# Side-chain swaps in a minibinder against peptide-methionine (R)-S-oxide reductase

The surface that this binder covered on peptide-methionine (R)-S-oxide reductase consisted largely of loops, with contributions from strands and helices. It presented aromatic rings and a methionine among acidic, basic and small polar side chains.

Target sequence: MMDRRTLLGLVSALPAAAFLGATPALAKGGRFAVSFTPEEWKRRLGADAYAVLREEATERPFTSALNKEHRSGTFVCRGCALPLFSSAHKFDSGTGWPSFWQPINQAAIGTTRDTSYFMVRTEVHCSRCGGHQGHVFDDGPRPTGLRYCINGLSLSFVPGKVA

Starting minibinder, 72 residues: MVYFSKYAFEDPEFFLKMKKFYLKYRKEIEKVIKEKGYDVEKYFKPDGKITPSGFYFLVERYFYFKEEGLLK

Predicted structure:
């Protein structure tokens, strides 16, 4: 009998050798440790958060209460609760979306390069569940020069002291 | 709650609408960028190109203008 993590990598589905070494596909082309069916994600997230995290929608600017969240704390993935951003890295970008100059650590997020015929964007997602978070830009403040422009619908805030 | 699909920022007509908005309110928009300490050229290149950062900034400014009754 395999442990709890076996559910995510459960070999009982290994019925096809063609799936050996393959991960359950998400739009981002990778295996994620937390994975649910679209139906289960909709039930867990509700319509608006599902549209952002699983369908890569962008919330309208100025709609998130997290724009005005100034307390010390941690911004976790709304899909799986992985810590993604710290209040220590949050800044007021004046753009109407929650903004951070770096993630809580680099392993917390993944990126996908998104190219249209008139621009290139860098998509940011939770590394554990693949939930879409937003985009990163190079117009941010020191020390990184980066602005992680994040949908508040993709985050939950956990107040508390941060290191 | 209103949101943009993932295809909205790939839509040429939406981009053109934001470009027209920028050209009409260029002074006001660039003033906000400078007041926030941002480099205008990271948003709007001298040759007229609009960067991805610029596009998102225009969307934010457009909704701000709309909510404040500042559009035309």
């Amino acid at each position: 009998m395999m442990d709890r993590r076996t559910l995510l990598g459960l070999v009982s589905a290994l019925p096809a050798a063609a799936f050996l070494g393959a991960t359950p596909a998400l739009a981002k082309g990778g295996r994620f440790a937390v994975s649910f069916t679209p139906e289960e994600w909709k039930r867990r997230l509700g319509a608006d958060a599902y549209a952002v995290l699983r369908e890569e929608a962008t919330e309208r600017p100025f709609t998130s209460a997290l724009n005005k969240e100034h307390r010390s704390g941690t911004f976790v993935c709304r899909g799986c609760a992985l810590p993604l951003f710290s209040s220590a890295h949050k800044f007021d970008s004046g753009t109407g979306w929650p903004s951070f100059w770096q993630p809580i650590n680099q392993a917390a997020i993944g990126t996908t390069r998104d190219t249209s015929y008139f621009m290139v964007r860098t998509e940011v997602h939770c590394s554990r569940c693949g939930g879409h978070q937003g985009h990163v830009f190079d117009d941010g403040p020191r020390p990184t020069g980066l602005r992680y422009c994040i949908n508040g619908l993709s985050l939950s805030f956990v107040p508390g002291k941060v290191a | 709650m209103v949101y943009f699909s993932k295809y909205a920022f790939e839509d040429p007509e939406f981009f053109l609408k934001m470009k027209k908005f920028y050209l009409k309110y260029r002074k006001e928009i660039e003033k906000v960028i400078k007041e926030k300490g941002y480099d205008v050229e990271k948003y709007f290149k001298p040759d007229g190109k609009i960067t991805p950062s610029g596009f998102y900034f225009l969307v934010e400014r457009y909704f701000y203008f709309k909510e404040e009754g500042l559009l035309k």

All structures and all shifts in binding came from computation, and none was checked by experiment. In each round, a script made one or more swaps in the parent sequence, meaning the best design up to that point. Swaps always refer to the binder, and target residues are labelled as such.

## Round 1: p.Tyr3Phe, p.Phe9Met and p.Glu10Asp

In the binder's N-terminal loop, Tyr3 lay against target Ala51 and Ala57, and Phe9 against target Thr58. Glu10 touched target Ser116 and formed a salt bridge with target Arg121, close to the like charge of target Asp114. Predicted affinity decreased sharply. The variant could not be placed reliably, so no contacts were available to tell the swaps apart.

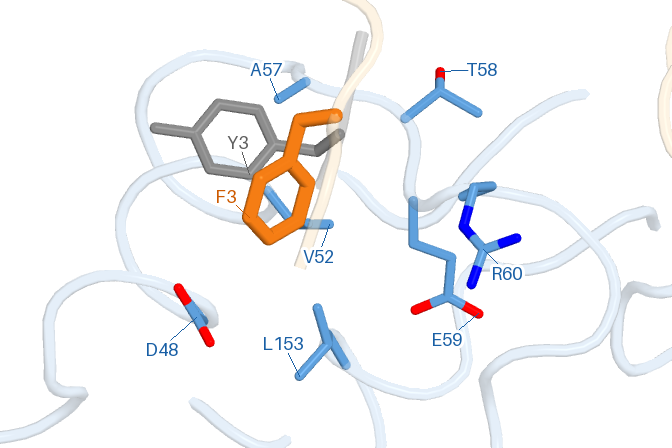
The p.Tyr3Phe site, with the old side chain gray, the new one orange, and target residues including Asp48, Ala57 and Thr58 blue. The close-ups each come from a single predicted structure, whose polar contacts are dashed; the discussion ignores those that don't recur across predictions.

## Round 2: p.Lys42Leu

Binder loop residue Lys42 touched target Asp139 and hydrogen-bonded to the backbone of target Asp138. The swap brought a large decrease in predicted affinity. Leucine found no lasting partner, the binder shifted, and Val2 lost its backbone hydrogen bond with target Arg60. A long, positive side chain probably helped tether the binder to this acidic loop.

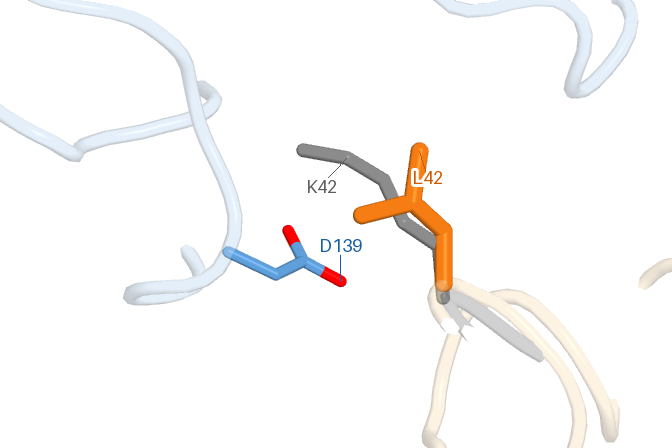
The p.Lys42Leu swap near target Asp139, with the old binder laid onto the new pose.

## Round 3: p.Pro52Val

Pro52, early in binder helix 2, rested on target Met119 and Phe137. With valine, predicted affinity decreased greatly. Both contacts survived, valine also reached target Arg121, and binder Lys6 gained a salt bridge with target Glu56. The contacts did not explain the loss; proline's rigid ring may have helped shape the start of the helix.

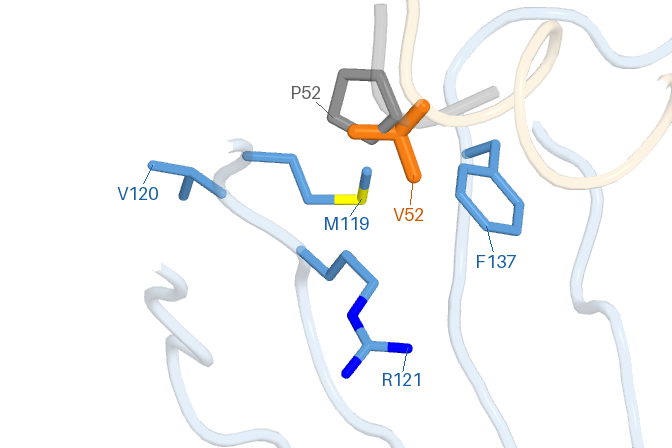
The p.Pro52Val swap beside target Met119, Arg121 and Phe137.

## Round 4: p.Glu60Ala

Glu60, in binder helix 2, lay against target Pro61, Phe62 and Thr95. Predicted affinity increased greatly, and the variant became the parent sequence. Alanine touched target Pro61, Thr95 and Trp97, while binder Ser53 gained contact with target Asp139 and Lys42 lost it. Glutamate had had no charged partner in this fairly nonpolar patch, so a small neutral residue probably relieved crowding, the cost of stripping water from a charge, or both.

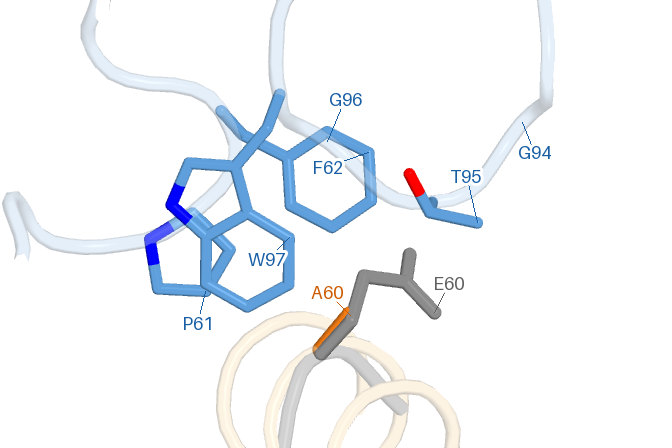
The p.Glu60Ala swap among target Pro61, Phe62, Thr95 and Trp97.

## Round 5: p.Lys36Tyr, p.Phe55Tyr and p.Ala60Ser

Lys36, in binder helix 1, touched target Gly94. In helix 2, Phe55 met target Phe118 and Met119, and Ala60 met target Pro61, Thr95 and Trp97. A steep decrease in predicted affinity followed, with no dependable model of the complex. A hydroxyl at position 55 may have suited its oily neighbours poorly, but no swap was isolated.

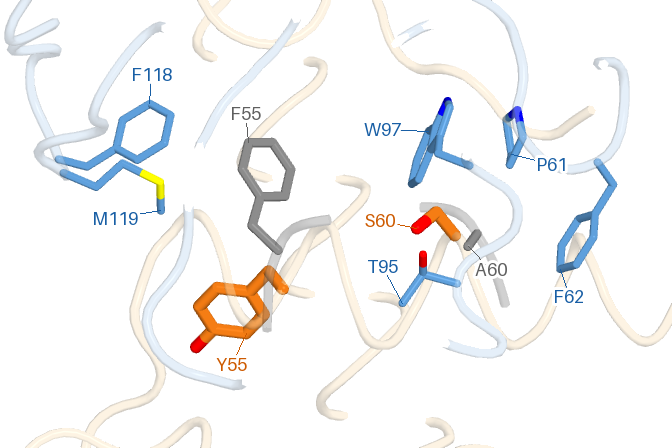
The p.Ala60Ser and p.Phe55Tyr swaps, laid onto the earlier pose, near target Thr95, Trp97, Phe118 and Met119.

## Round 6: p.Phe15Lys

From binder helix 1, Phe15 leaned on target Phe118 and Met119. Predicted affinity decreased. Lysine kept only the contact with target Phe118, and binder Phe4 parted from target Pro61. A flexible, charged chain probably covered the hydrophobic pair less well than a ring.

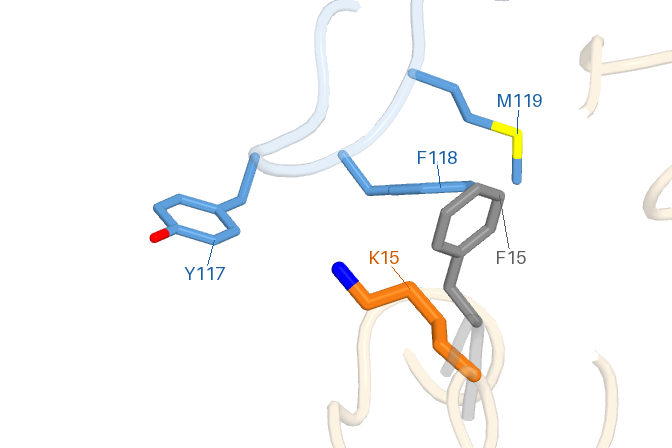
The p.Phe15Lys swap beside target Tyr117, Phe118 and Met119.

## Round 7: p.Asp11Asn, p.Ala60Gln and p.Leu70Lys

In the binder's loops, Asp11 grazed target Phe118 and Leu70 had no persistent contact, while helical Ala60 sat against target Pro61, Thr95 and Trp97. Together the swaps decreased predicted affinity substantially. Contacts at positions 11 and 70 were unchanged, whereas glutamine added target Phe62 and a hydrogen bond to the backbone of target Gly94. These gains did not account for the result. Glutamine, like glutamate, may have been too long for the site, although the other swaps could have contributed.

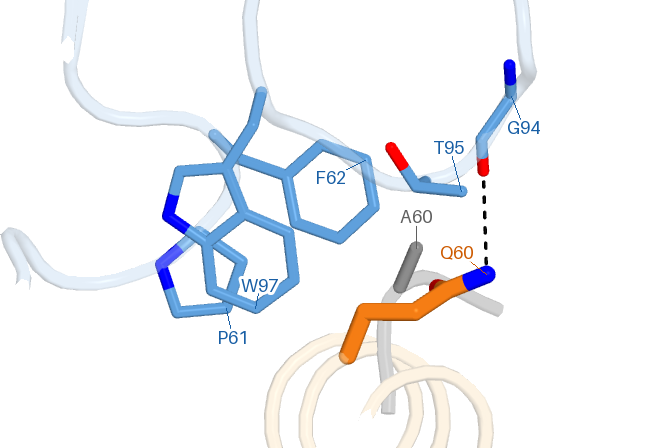
The p.Ala60Gln swap among target Pro61, Phe62, Gly94, Thr95 and Trp97.

## Round 8: p.Met1Ala, p.Phe15Leu and p.Tyr56Ser

Binder Met1 brushed target Arg60, and Phe15 covered target Phe118 and Met119. Tyr56, in helix 2, lay among target Trp97, Arg121 and Phe137, hydrogen-bonding to the arginine. The outcome was a decrease in predicted affinity. Leu15 lost target Met119; Ser56 kept only target Phe137 and added a hydrogen bond to target Arg147. Binder Glu10 also lost its salt bridge. Removing the aromatic rings plausibly left the interface less well filled.

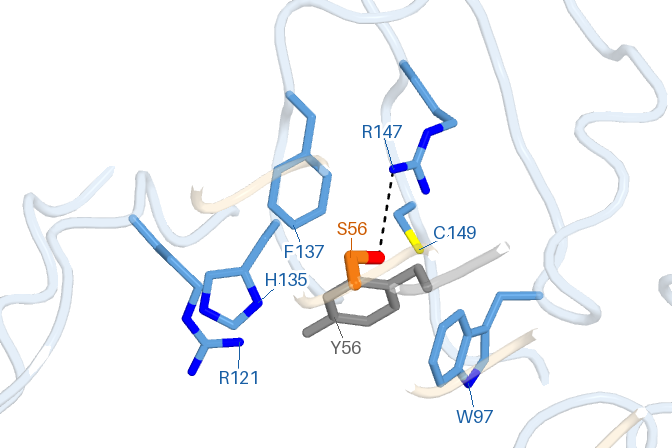
The p.Tyr56Ser swap with target Trp97, Arg121, Phe137 and Arg147.

## Round 9: p.Met1Glu, p.Glu10Thr and p.Pro52Arg

Binder Met1 skimmed target Arg60, Glu10 engaged target Ser116 and Arg121, and Pro52 rested on target Met119 and Phe137. Predicted affinity decreased steeply, and no trustworthy binding arrangement emerged. One possible cause was the arrival of a bulky positive residue near target Arg121 just as its acidic partner was removed.

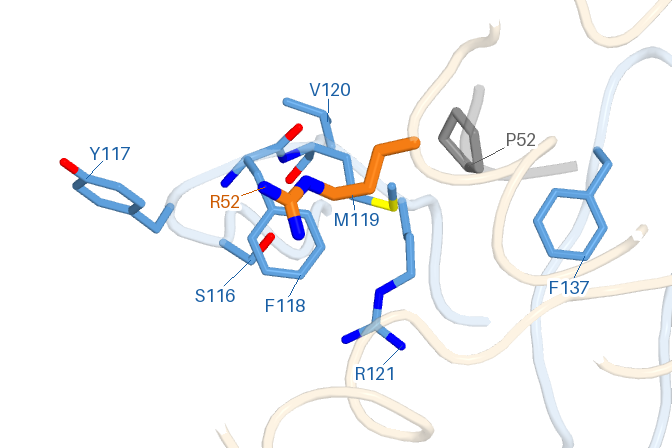
The p.Pro52Arg swap, laid onto the earlier pose, near target Met119, Arg121 and Phe137.

## Round 10: p.Val2Arg, p.Lys6Val and p.Ser53Val

Binder Val2 paired backbone to backbone with target Arg60, Lys6 touched target Glu56, and Ser53 in helix 2 hydrogen-bonded to target Asp139. This combination decreased predicted affinity. Positions 2 and 6 kept their contacts, while Val53 touched target Phe137 and Asp139 without the hydrogen bond. The missing hydroxyl may have mattered, though binder Glu10 also lost its salt bridge and Phe15 its contact with target Met119.

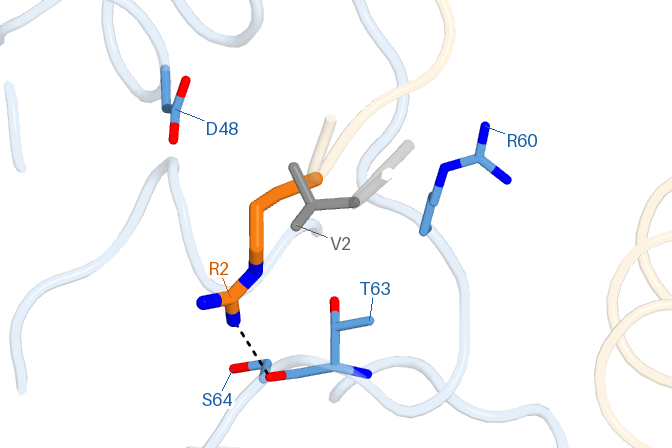
The p.Val2Arg swap near target Asp48, Arg60, Thr63 and Ser64.

## Round 11: p.Met1Glu, p.Phe4Ile and p.Ser5Val

Binder loop residue Phe4 shared a backbone hydrogen bond with target Thr58 and lay along target Thr58, Arg60 and Pro61. Met1 and Ser5 made only glancing contact with target Arg60 and Ala57, respectively. Predicted affinity decreased markedly, leaving the binder's placement uncertain. Adjacent beta-branched residues might have altered the loop's shape, but this remained conjecture.

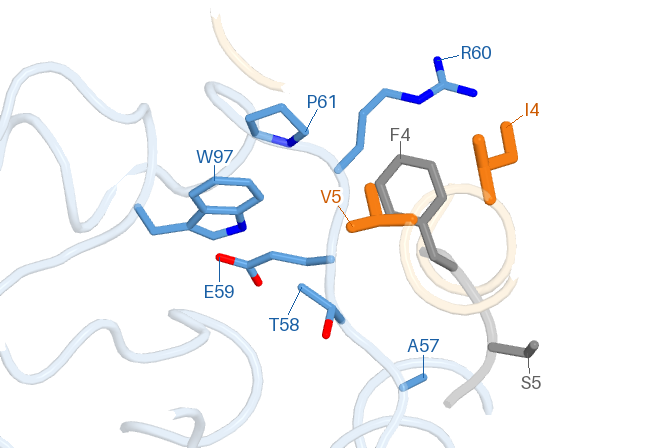
The p.Phe4Ile and p.Ser5Val swaps alongside target Ala57, Thr58, Arg60 and Pro61.

## Round 12: p.Lys66Glu

Lys66, late in binder helix 2, had no stable contact with the target. Reversing its charge decreased predicted affinity. Glutamate formed a salt bridge with target Arg60, while binder Tyr43 lost its hydrogen bond to target Asp139. Exposed ion pairs often contribute little, and this one apparently did not offset the swap's costs.

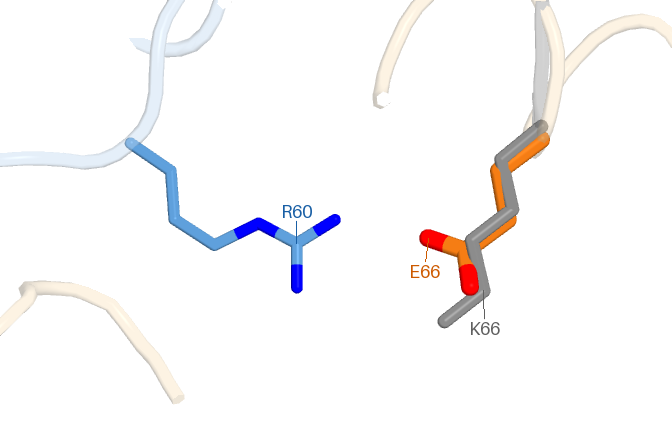
The p.Lys66Glu swap and target Arg60.

## Round 13: p.Glu10Asp, p.Phe15Met and p.Ser53Thr

Binder Glu10 paired with target Arg121, Phe15 met target Phe118 and Met119, and Ser53 hydrogen-bonded to target Asp139. Predicted affinity showed a large decrease. Asp10 lost the salt bridge, Met15 lost target Met119, and Thr53 lost the hydrogen bond; binder Phe55 also left target Phe118. Each swap was chemically conservative, which suggested that exact reach and shape mattered.

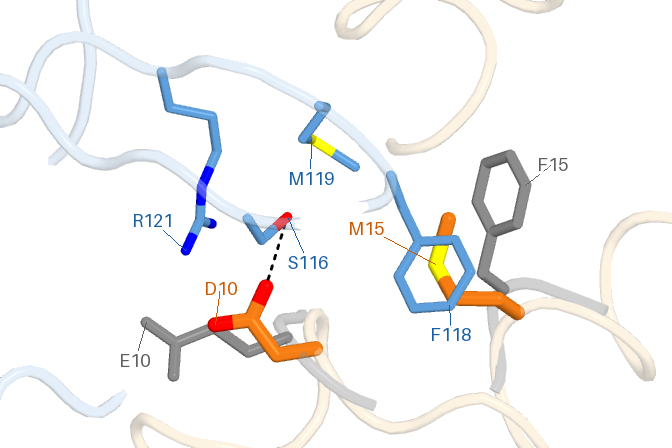
The p.Glu10Asp and p.Phe15Met swaps with target Ser116, Phe118, Met119 and Arg121.

## Round 14: p.Phe4Leu

Binder Phe4 lay along target Thr58, Arg60 and Pro61, its backbone bonded to that of the threonine. Predicted affinity was essentially unchanged, and the parent sequence was retained. Leucine gave up the packing but preserved the hydrogen bond, implying that the main chain mattered more here than the ring.

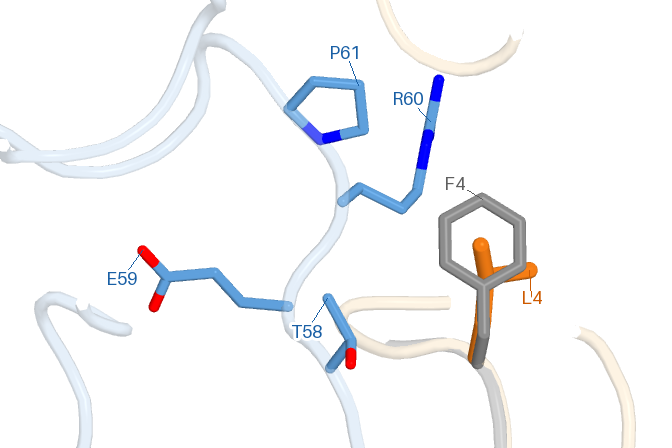
The p.Phe4Leu swap alongside target Thr58, Glu59, Arg60 and Pro61.

## Round 15: p.Tyr43Arg, p.Ala60Ser and p.Tyr64Lys

Binder loop residue Tyr43 hydrogen-bonded to target Asp139. In helix 2, Ala60 touched target Pro61, Thr95 and Trp97, and Tyr64 grazed target Phe62. Predicted affinity increased, and all three swaps entered the parent sequence.

Arg43 formed a salt bridge with target Asp139, despite the nearby positive charge of target Arg147. Ser60 stayed against target Thr95 and Trp97 and hydrogen-bonded to the threonine's backbone, while Lys64 settled against target Phe62. Binder Tyr38 and Lys42 lost hydrogen bonds to the target backbone. Charge pairing and a compact hydrogen-bonding side chain may both have helped, but neither was tested alone. Serine's presence here suggested that the other swaps lay behind the decrease in round 5.

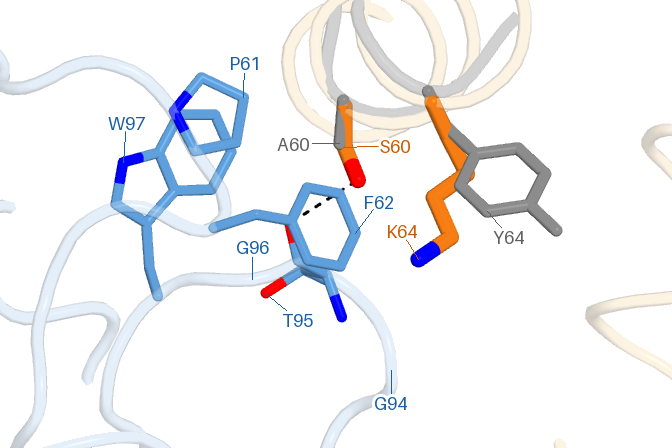
The p.Ala60Ser and p.Tyr64Lys swaps among target Pro61, Phe62, Thr95 and Trp97.

## Round 16: p.Phe4Arg, p.Phe55Asn and p.Phe57Tyr

Binder Phe4 engaged target Thr58 and Arg60. In helix 2, Phe55 covered target Phe118 and Met119, and Phe57 brushed target Thr95. Predicted affinity decreased sharply. The binder shifted, with Arg4 pairing with target Glu55 and Tyr3 taking over the backbone bond to target Thr58. Tyr57 met target Thr95 and Arg147, but Asn55 scarcely reached target Met119. Both the slipped loop and the lost hydrophobic cover were plausible causes.

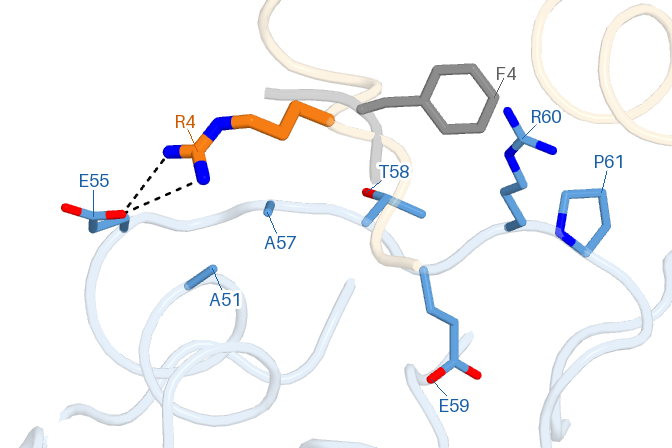
The p.Phe4Arg swap near target Glu55, Ala57, Thr58 and Arg60.

## Round 17: p.Glu10Leu, p.Ser53Asn and p.Arg61Ala

Binder Glu10 paired with target Arg121. In helix 2, Ser53 hydrogen-bonded to target Asp139, and Arg61 to the backbone of target Gly94. There was a large decrease in predicted affinity. Leu10 made only faint contacts, Ala61 made none that lasted, and Asn53 bonded to target Asp138 instead. The new bond probably could not repay the polar interactions lost.

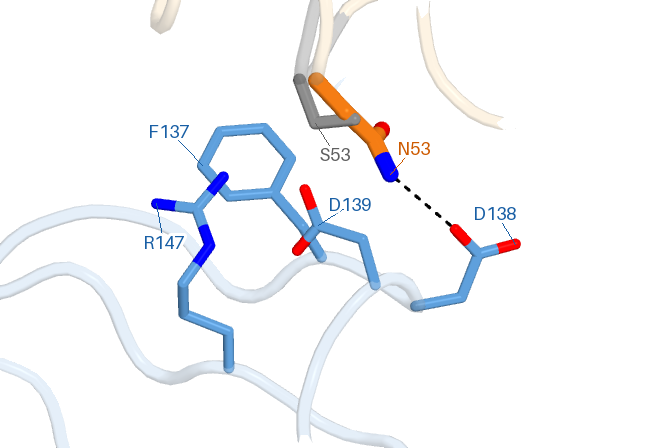
The p.Ser53Asn swap with target Phe137, Asp138, Asp139 and Arg147.

## The resulting design

The best design overall came from round 15. It differed from the start by p.Tyr43Arg, p.Glu60Ser and p.Tyr64Lys, and its predicted affinity was far higher.

Final sequence: MVYFSKYAFEDPEFFLKMKKFYLKYRKEIEKVIKEKGYDVEKRFKPDGKITPSGFYFLVSRYFKFKEEGLLK

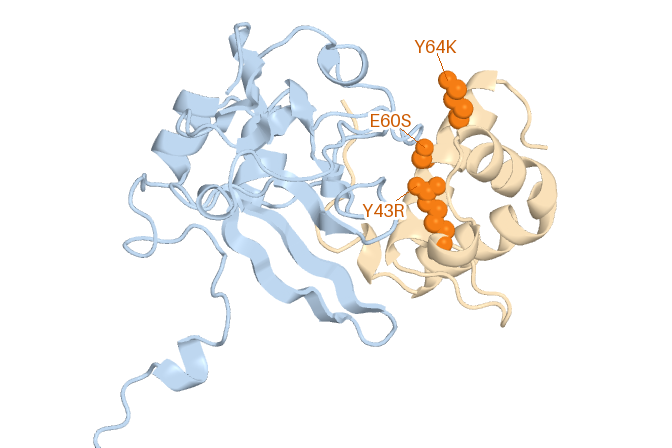
The whole final complex, with the target pale blue, the binder pale orange and side chains that differ from the start as orange spheres.

## What this target wanted from a binder

The predictions most clearly favored a small, uncharged residue at binder position 60, facing target Thr95 and Trp97. Alanine was supported on its own, and serine in combination. They also favored hydrophobic cover for target Phe118 and Met119, supplied by binder Phe15, Pro52 and Phe55, with Tyr56 spanning target Trp97, Arg121 and Phe137. The evidence for positions 55 and 56 came only from combined swaps.

Near target Asp138 and Asp139, the predictions favored binder Lys42 and, less directly, Arg43 and Ser53. Glutamate at position 10 reached target Arg121, and every variant that replaced it had much lower predicted affinity, though always alongside other swaps. Position 4 accepted phenylalanine or leucine, both of which kept the backbone bond to target Thr58.

The computed outcomes argued against long polar side chains at position 60, charged or polar replacements over the hydrophobic patch, and the loss of Pro52. They also cautioned against judging a swap by its new contacts, since several variants gained a hydrogen bond or salt bridge while their predicted affinity decreased.